Binder mutations against a DUF1870 domain-containing protein from Halomonadaceae

Target sequence: MNAKELQALRKMLMLDVSEAAEIIGGVSKRSWQYWEAGRSPVPDDVEDKMLGLLTQRQYLMDEIEAKLDKEGDTISVPFYVHHAEFSEANPGKGILPWRISQSVAAELYANNLVNLK

Starting binder: FFDMLNREDLLAALRYFYLKRLVRQYRKTGDPDVGREIVATARIVQGEAASIIAETEDPRIRAFFQEVYAEAREFERLAQ

Backbone model:
């Protein structure tokens, strides 16, 4: 995984640099910025974690699209602007699941498959 | 579950989810170019799943990729 691929995946996952650095990298924001700038190579364990999150995202995409196929019409998908709203609806889930839910909802809306609520 | 997969298994799972999106598009449009991509992708997914099934010691990973294999085989038939 190169620096541009890391940044592209982080943005597609809707993660802030600080969130990615702390939760995925276990590093400072500055260290993560060095990876995205191409000043330091992306660690293999960071790449594996990013691929795991991408796979979780695609799994959630598939689950929602399967529901759309069954219902045969446009449905509404929640978009949780704040983590607190997500946490109330999804007890025990942290920042990464929240950001994945935002990323999926946004793509499905952009593809004209769902409305947001 | 996906946090327990190694890199090769994750890449196979990603290709499987891509294949499912192609099948959804094909069912809506009947586009023969999409159908050809389904056949090619489904064959790759079957090979990747079969390899993982043979090598994994985890029954949960084996069960997931057995389902992937079966679905990919049916998707190939759908698009032929």
């Amino acid at each position: 995984m190169n620096a541009k691929e890391l940044q592209a995946l982080r943005k597609m996952l809707m993660l802030d640099v600080s969130e990615a650095a702390e939760i995925i990298g276990g590093v400072s924001k500055r260290s993560w910025q060095y990876w995205e700038a191409g000043r330091s190579p992306v660690p293999d364990d960071v790449e594996d974690k990013m691929l795991g999150l991408l796979t979780q995202r695609q799994y959630l995409m598939d689950e929602i699209e399967a529901k759309l196929d069954k219902e045969g019409d446009t449905i509404s998908v929640p978009f949780y602007v704040h983590h607190a709203e997500f946490s109330e609806a999804n007890p025990g889930k942290g920042i990464l699941p929240w950001r994945i839910s935002q990323s999926v909802a946004a793509e499905l809306y952009a593809n004209n498959l769902v409305n947001l609520k | 579950f996906f946090d327990m997969l190694n890199r090769e298994d994750l890449l196979a799972a990603l290709r499987y989810f891509y294949l499912k999106r192609l099948v959804r598009q094909y069912r809506k449009t009947g586009d023969p170019d999409v159908g050809r991509e389904i056949v090619a992708t489904a064959r790759i997914v079957q090979g990747e799943a079969a390899s993982i099934i043979a090598e994994t010691e985890d029954p949960r990973i084996r069960a997931f990729f057995q389902e992937v294999y079966a679905e990919a085989r049916e998707f190939e038939r759908l698009a032929q």

None of these binders has been made or tested, so every structure and binding effect here is a computed prediction.

1. Binder E57 sits in a loop with no lasting target contact. Is E57T predicted to outperform the starting design at binding? Result: No, they perform alike. T57 also stays clear of the target, which probably explains the tie, although binder L11 picks up target L51. The starting design remains the parent, meaning the best design so far, on which each mutant is built.

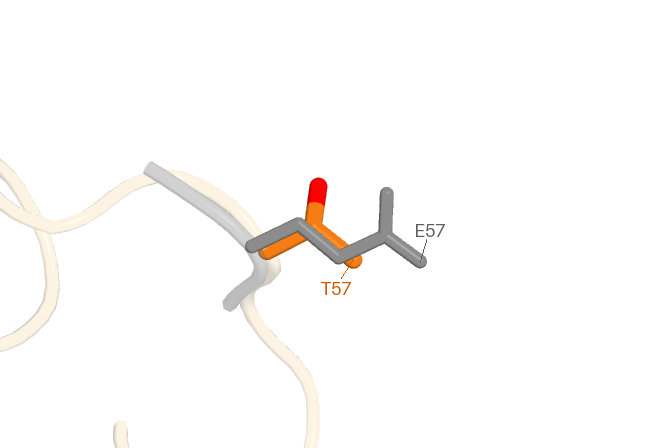
E57T, with the old side chain in gray and the new in orange; target residues, blue in other close-ups, are too distant to appear. Only one of the repeated predictions is pictured each time, with dashes for its possible hydrogen bonds; the text counts only contacts that most of the models share.

2. Binder R21, on the first helix, forms salt bridges with target E65 and E107. How does R21F alter recognition of the target? Result: Predicted recognition worsens sharply. No reliable bound structure emerges, plausibly because phenylalanine cannot pair with these acids.

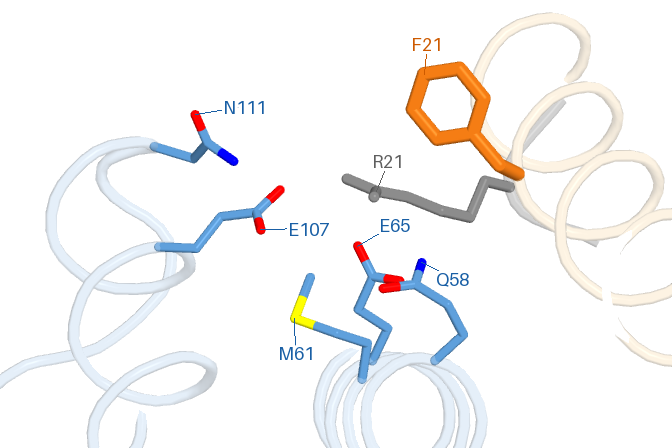
R21F beside target Q58, M61, E65, E107 and N111.

3. A turn further along, binder R24 makes salt bridges with target D62, E65 and D69 and rests against E65. What's the effect of R24Y on predicted binding? Result: Strongly negative. The binder's placement becomes uncertain. A neutral ring is probably a poor substitute for a positive charge among clustered carboxylates.

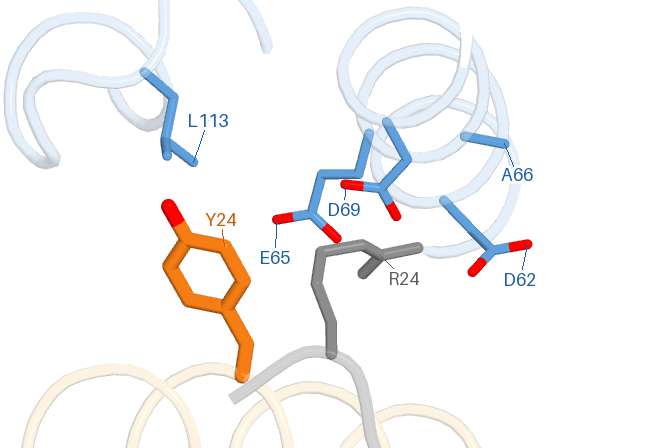
R24Y beside target D62, E65, A66 and D69.

4. Binder F17, also on the first helix, lies against target Q58, Y59 and D62. Is F17M predicted to bind better than the parent? Result: No, it falls far short. There is no dependable pose to inspect, but methionine is hydrophobic too, so the ring's broad, rigid shape may be what matters.

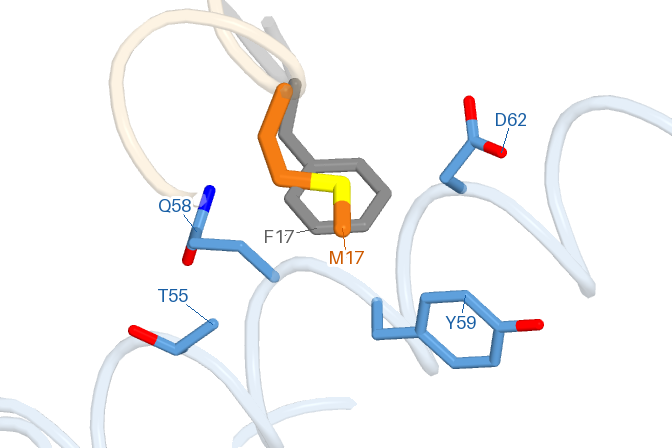
F17M beside target T55, Q58, Y59 and D62.

5. Binder R24 pairs with target D62, E65 and D69. How does R24M change recognition? Result: It is predicted to be much worse. M24 still leans on target E65, but the salt bridges are gone, suggesting that a long side chain cannot make up for the missing charge.

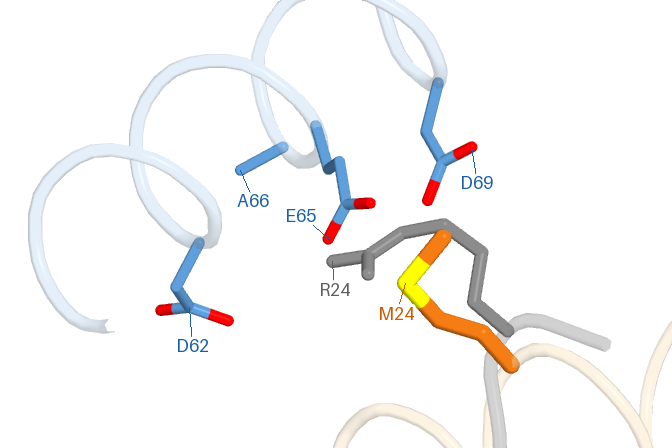
R24M with target D62, E65, A66 and D69.

6. R24Q puts a neutral amide in place of that same acid-pairing arginine. What's the predicted effect on binding? Result: Negative. Q24 hydrogen-bonds to target E65. That polar link may explain why glutamine costs less than methionine while still trailing arginine.

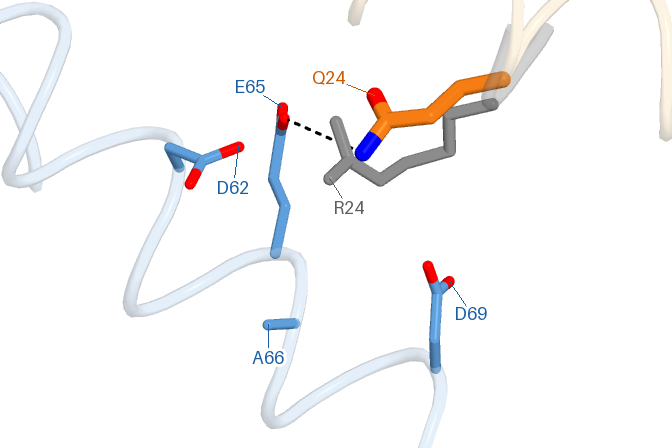
R24Q with target D62, E65, A66 and D69.

7. Early in the first helix, binder R7 forms a salt bridge with target E47. Does R7K beat the parent in modelled binding? Result: No, they are about level. K7 keeps the bridge and also nestles against E47, so either positive residue seems to serve. The parent keeps R7.

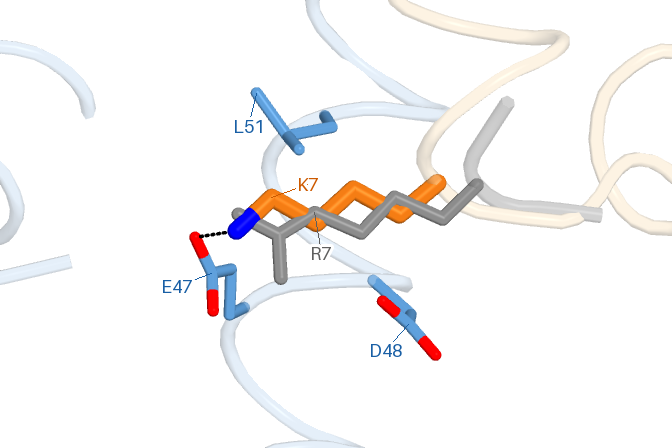
R7K near target E47, D48 and L51.

8. On the first helix, binder A13 only grazes target T55, while binder R21 pairs with target E65 and E107. How do A13T and R21E together alter recognition? Result: Predicted recognition deteriorates badly. No convincing complex forms in the model. Repulsion between E21 and the target's glutamates is a likely cause, though the share due to A13T is unknown.

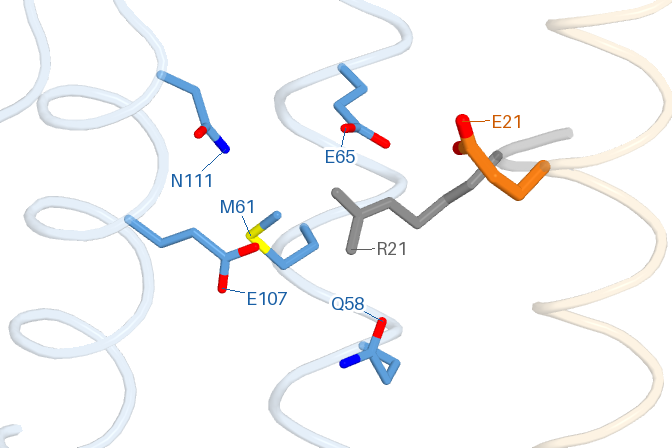
R21E near target Q58, M61, E65, E107 and N111.

9. Binder F17 covers target Q58, Y59 and D62, and its helix neighbour K20 makes a salt bridge with D62. What does F17M plus K20S do to predicted binding? Result: The effect is strongly negative. The pose is again uncertain. F17M is very damaging alone, so this mutant says little about K20S.

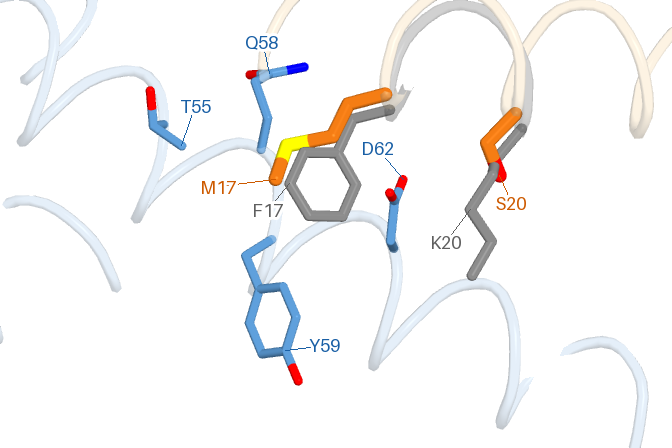
F17M and K20S with target T55, Q58, Y59 and D62.

10. F17Y adds a hydroxyl to the binder ring that meets target Q58, Y59 and D62. Is this mutant expected to outperform the parent at binding? Result: Yes, it does better. Y17 touches the same residues, so the contacts do not explain the gain. Perhaps tyrosine preserves the ring's fit while better suiting polar surroundings. F17Y is carried forward.

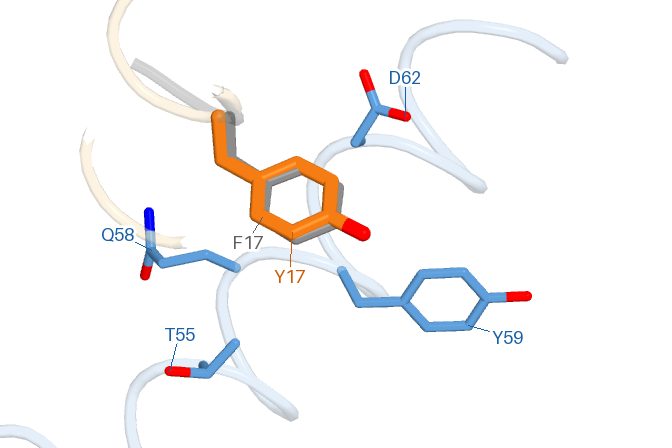
F17Y with target T55, Q58, Y59 and D62.

11. Binder R7 pairs with target E47, and binder R24 with target D62, E65 and D69. How does recognition respond to R7F with R24K? Result: It worsens greatly in the prediction. The binder finds no trustworthy position. Phenylalanine removes a charge, and lysine may not span the acids as arginine does, but the two effects cannot be separated.

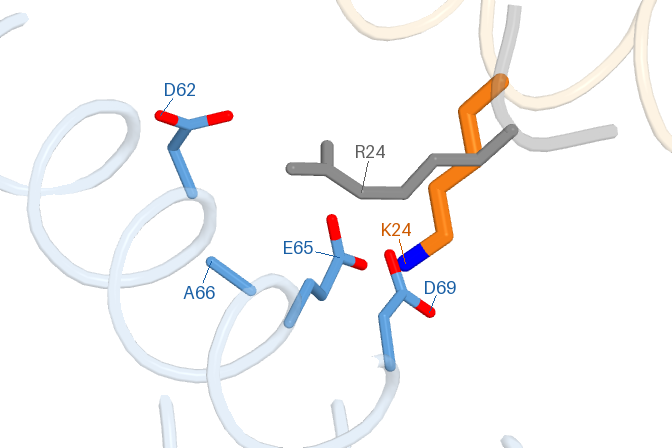
R24K beside target D62, E65, A66 and D69.

12. Binder K20 both presses against target D62 and forms a salt bridge with it. What's the effect of K20M on computed binding? Result: Negative, by a wide margin. M20 keeps the packing without the bridge, which points to charge as lysine's main contribution.

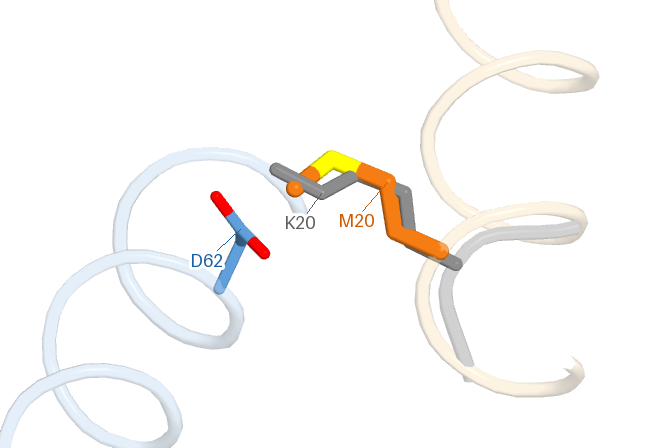
K20M beside target D62.

13. Binder Y17 rests on target Q58, Y59 and D62. Does Y17H improve on the parent's predicted binding? Result: No, it underperforms heavily. H17 hydrogen-bonds to target Q58 and D62 but keeps its packing only with Q58. Target Y59 instead meets binder F64 and the backbone of binder A13. Binder K20 stops packing against target D62, and binder R21 loses its bridge to target E107. The smaller ring seems to rearrange the interface at a cost the new hydrogen bonds cannot repay.

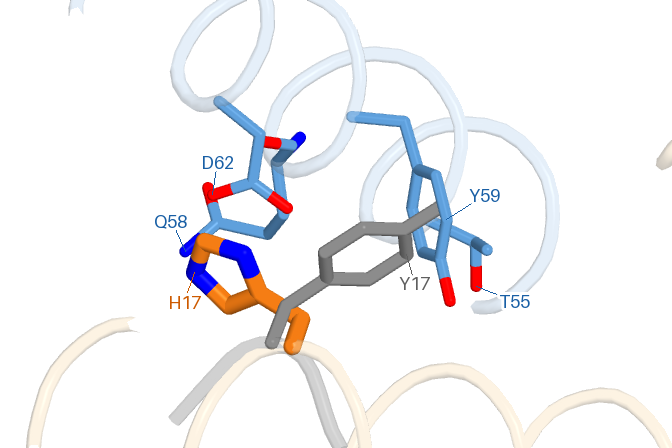
Y17H near target T55, Q58, Y59 and D62.

14. Binder L10, on the first helix, touches target L51, G52 and T55. How does L10S alter recognition? Result: Predicted recognition improves. S10 touches only target L51, while binder L14 regains a contact with target Q58 seen in the starting design. The contacts offer no clear explanation, though a smaller side chain may let the helix settle more comfortably. L10S joins F17Y in the parent.

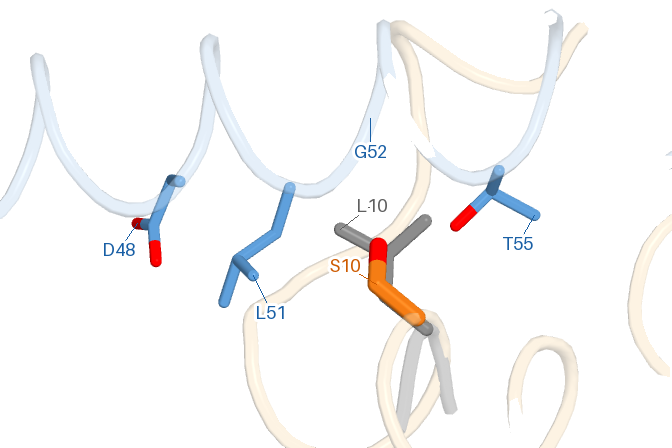
L10S near target D48, L51, G52 and T55.

15. Binder R7 now touches target L51 as well as pairing with E47, while binder D58, in a loop, has no stable target contact. What's the predicted effect of R7K plus D58N on binding? Result: Positive. K7 keeps the salt bridge, lies against target E47 and L51, and makes a backbone hydrogen bond to target D48. N58 stays out of contact. R7K alone is neutral in the starting design, so the gain could reflect D58N, the changed parent or the combination. Both mutations are kept.

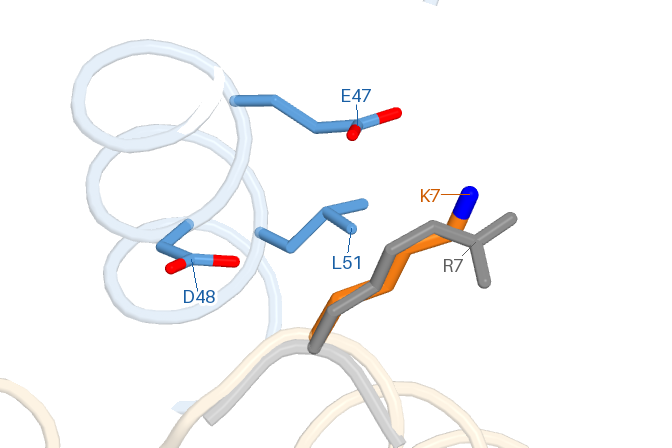
R7K with target E47, D48 and L51.

16. Y17K swaps the binder ring lying on target Q58, Y59 and D62 for a flexible, positive side chain. Is it predicted to outperform the parent? Result: No, it does far worse. K17 touches target Y59 and D62 and gains a salt bridge with D62. However, binder R21 loses its bridges to target E65 and E107, and binder R24 no longer rests on E65. The ring may help hold these neighbours in position.

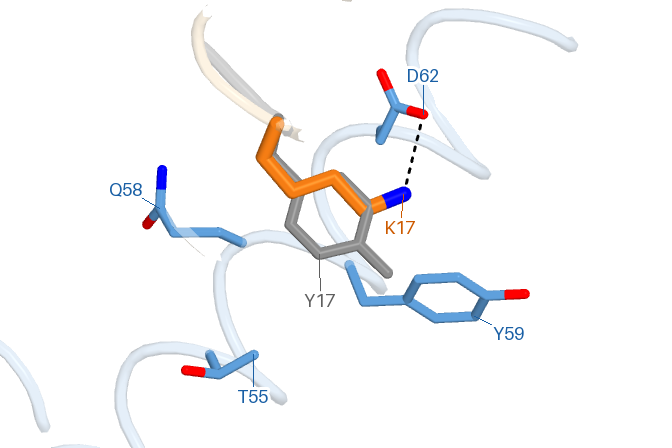
Y17K with target T55, Q58, Y59 and D62.

17. Binder F2, in a loop, sits against target T55, Q56 and Y59, while binder R24 engages target D62, E65 and D69. How do F2T and R24H change recognition? Result: Modelled recognition drops steeply. T2 keeps the same partners, but H24 merely brushes target D69. Binder K7 loses its packing with target E47 and its hydrogen bond to D48, and binder S10 parts from target L51. The lost arginine bridges are a plausible cause, although F2T may contribute.

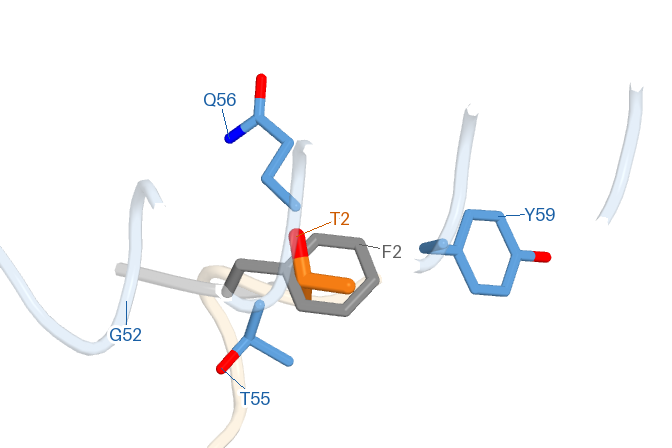
F2T beside target G52, T55, Q56 and Y59.

The best design overall is mutant 15, which carries R7K, L10S, F17Y and D58N. It has a confidently modelled interface and is predicted to bind far better than the start.

Final binder: FFDMLNKEDSLAALRYYYLKRLVRQYRKTGDPDVGREIVATARIVQGEAASIIAETENPRIRAFFQEVYAEAREFERLAQ

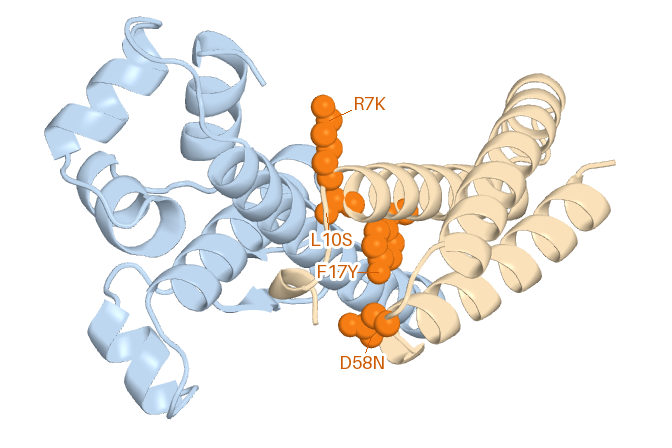
The final complex, with the target pale blue, the binder pale orange and the side chains that differ from the start as orange spheres.

The predictions favor a binder whose first helix presents positive charges to the target's acidic helical surface: K20 to target D62, R21 to target E65 and E107, and R24 to target D62, E65 and D69. Every mutant that replaces one of these fares worse, so avoid neutral or acidic substitutes. Binder position 17 favors a large aromatic ring against target Q58, Y59 and D62, with tyrosine ahead of phenylalanine, and methionine, histidine and lysine far behind.

Toward the binder's N-terminus, the predictions accept lysine or arginine at position 7, facing target E47, and prefer a small serine to leucine at position 10. Binder F2 and L14 supply hydrophobic packing around target T55, though neither is varied alone. Above all, the predictions favor keeping the aromatic ring and its neighbouring salt bridges together.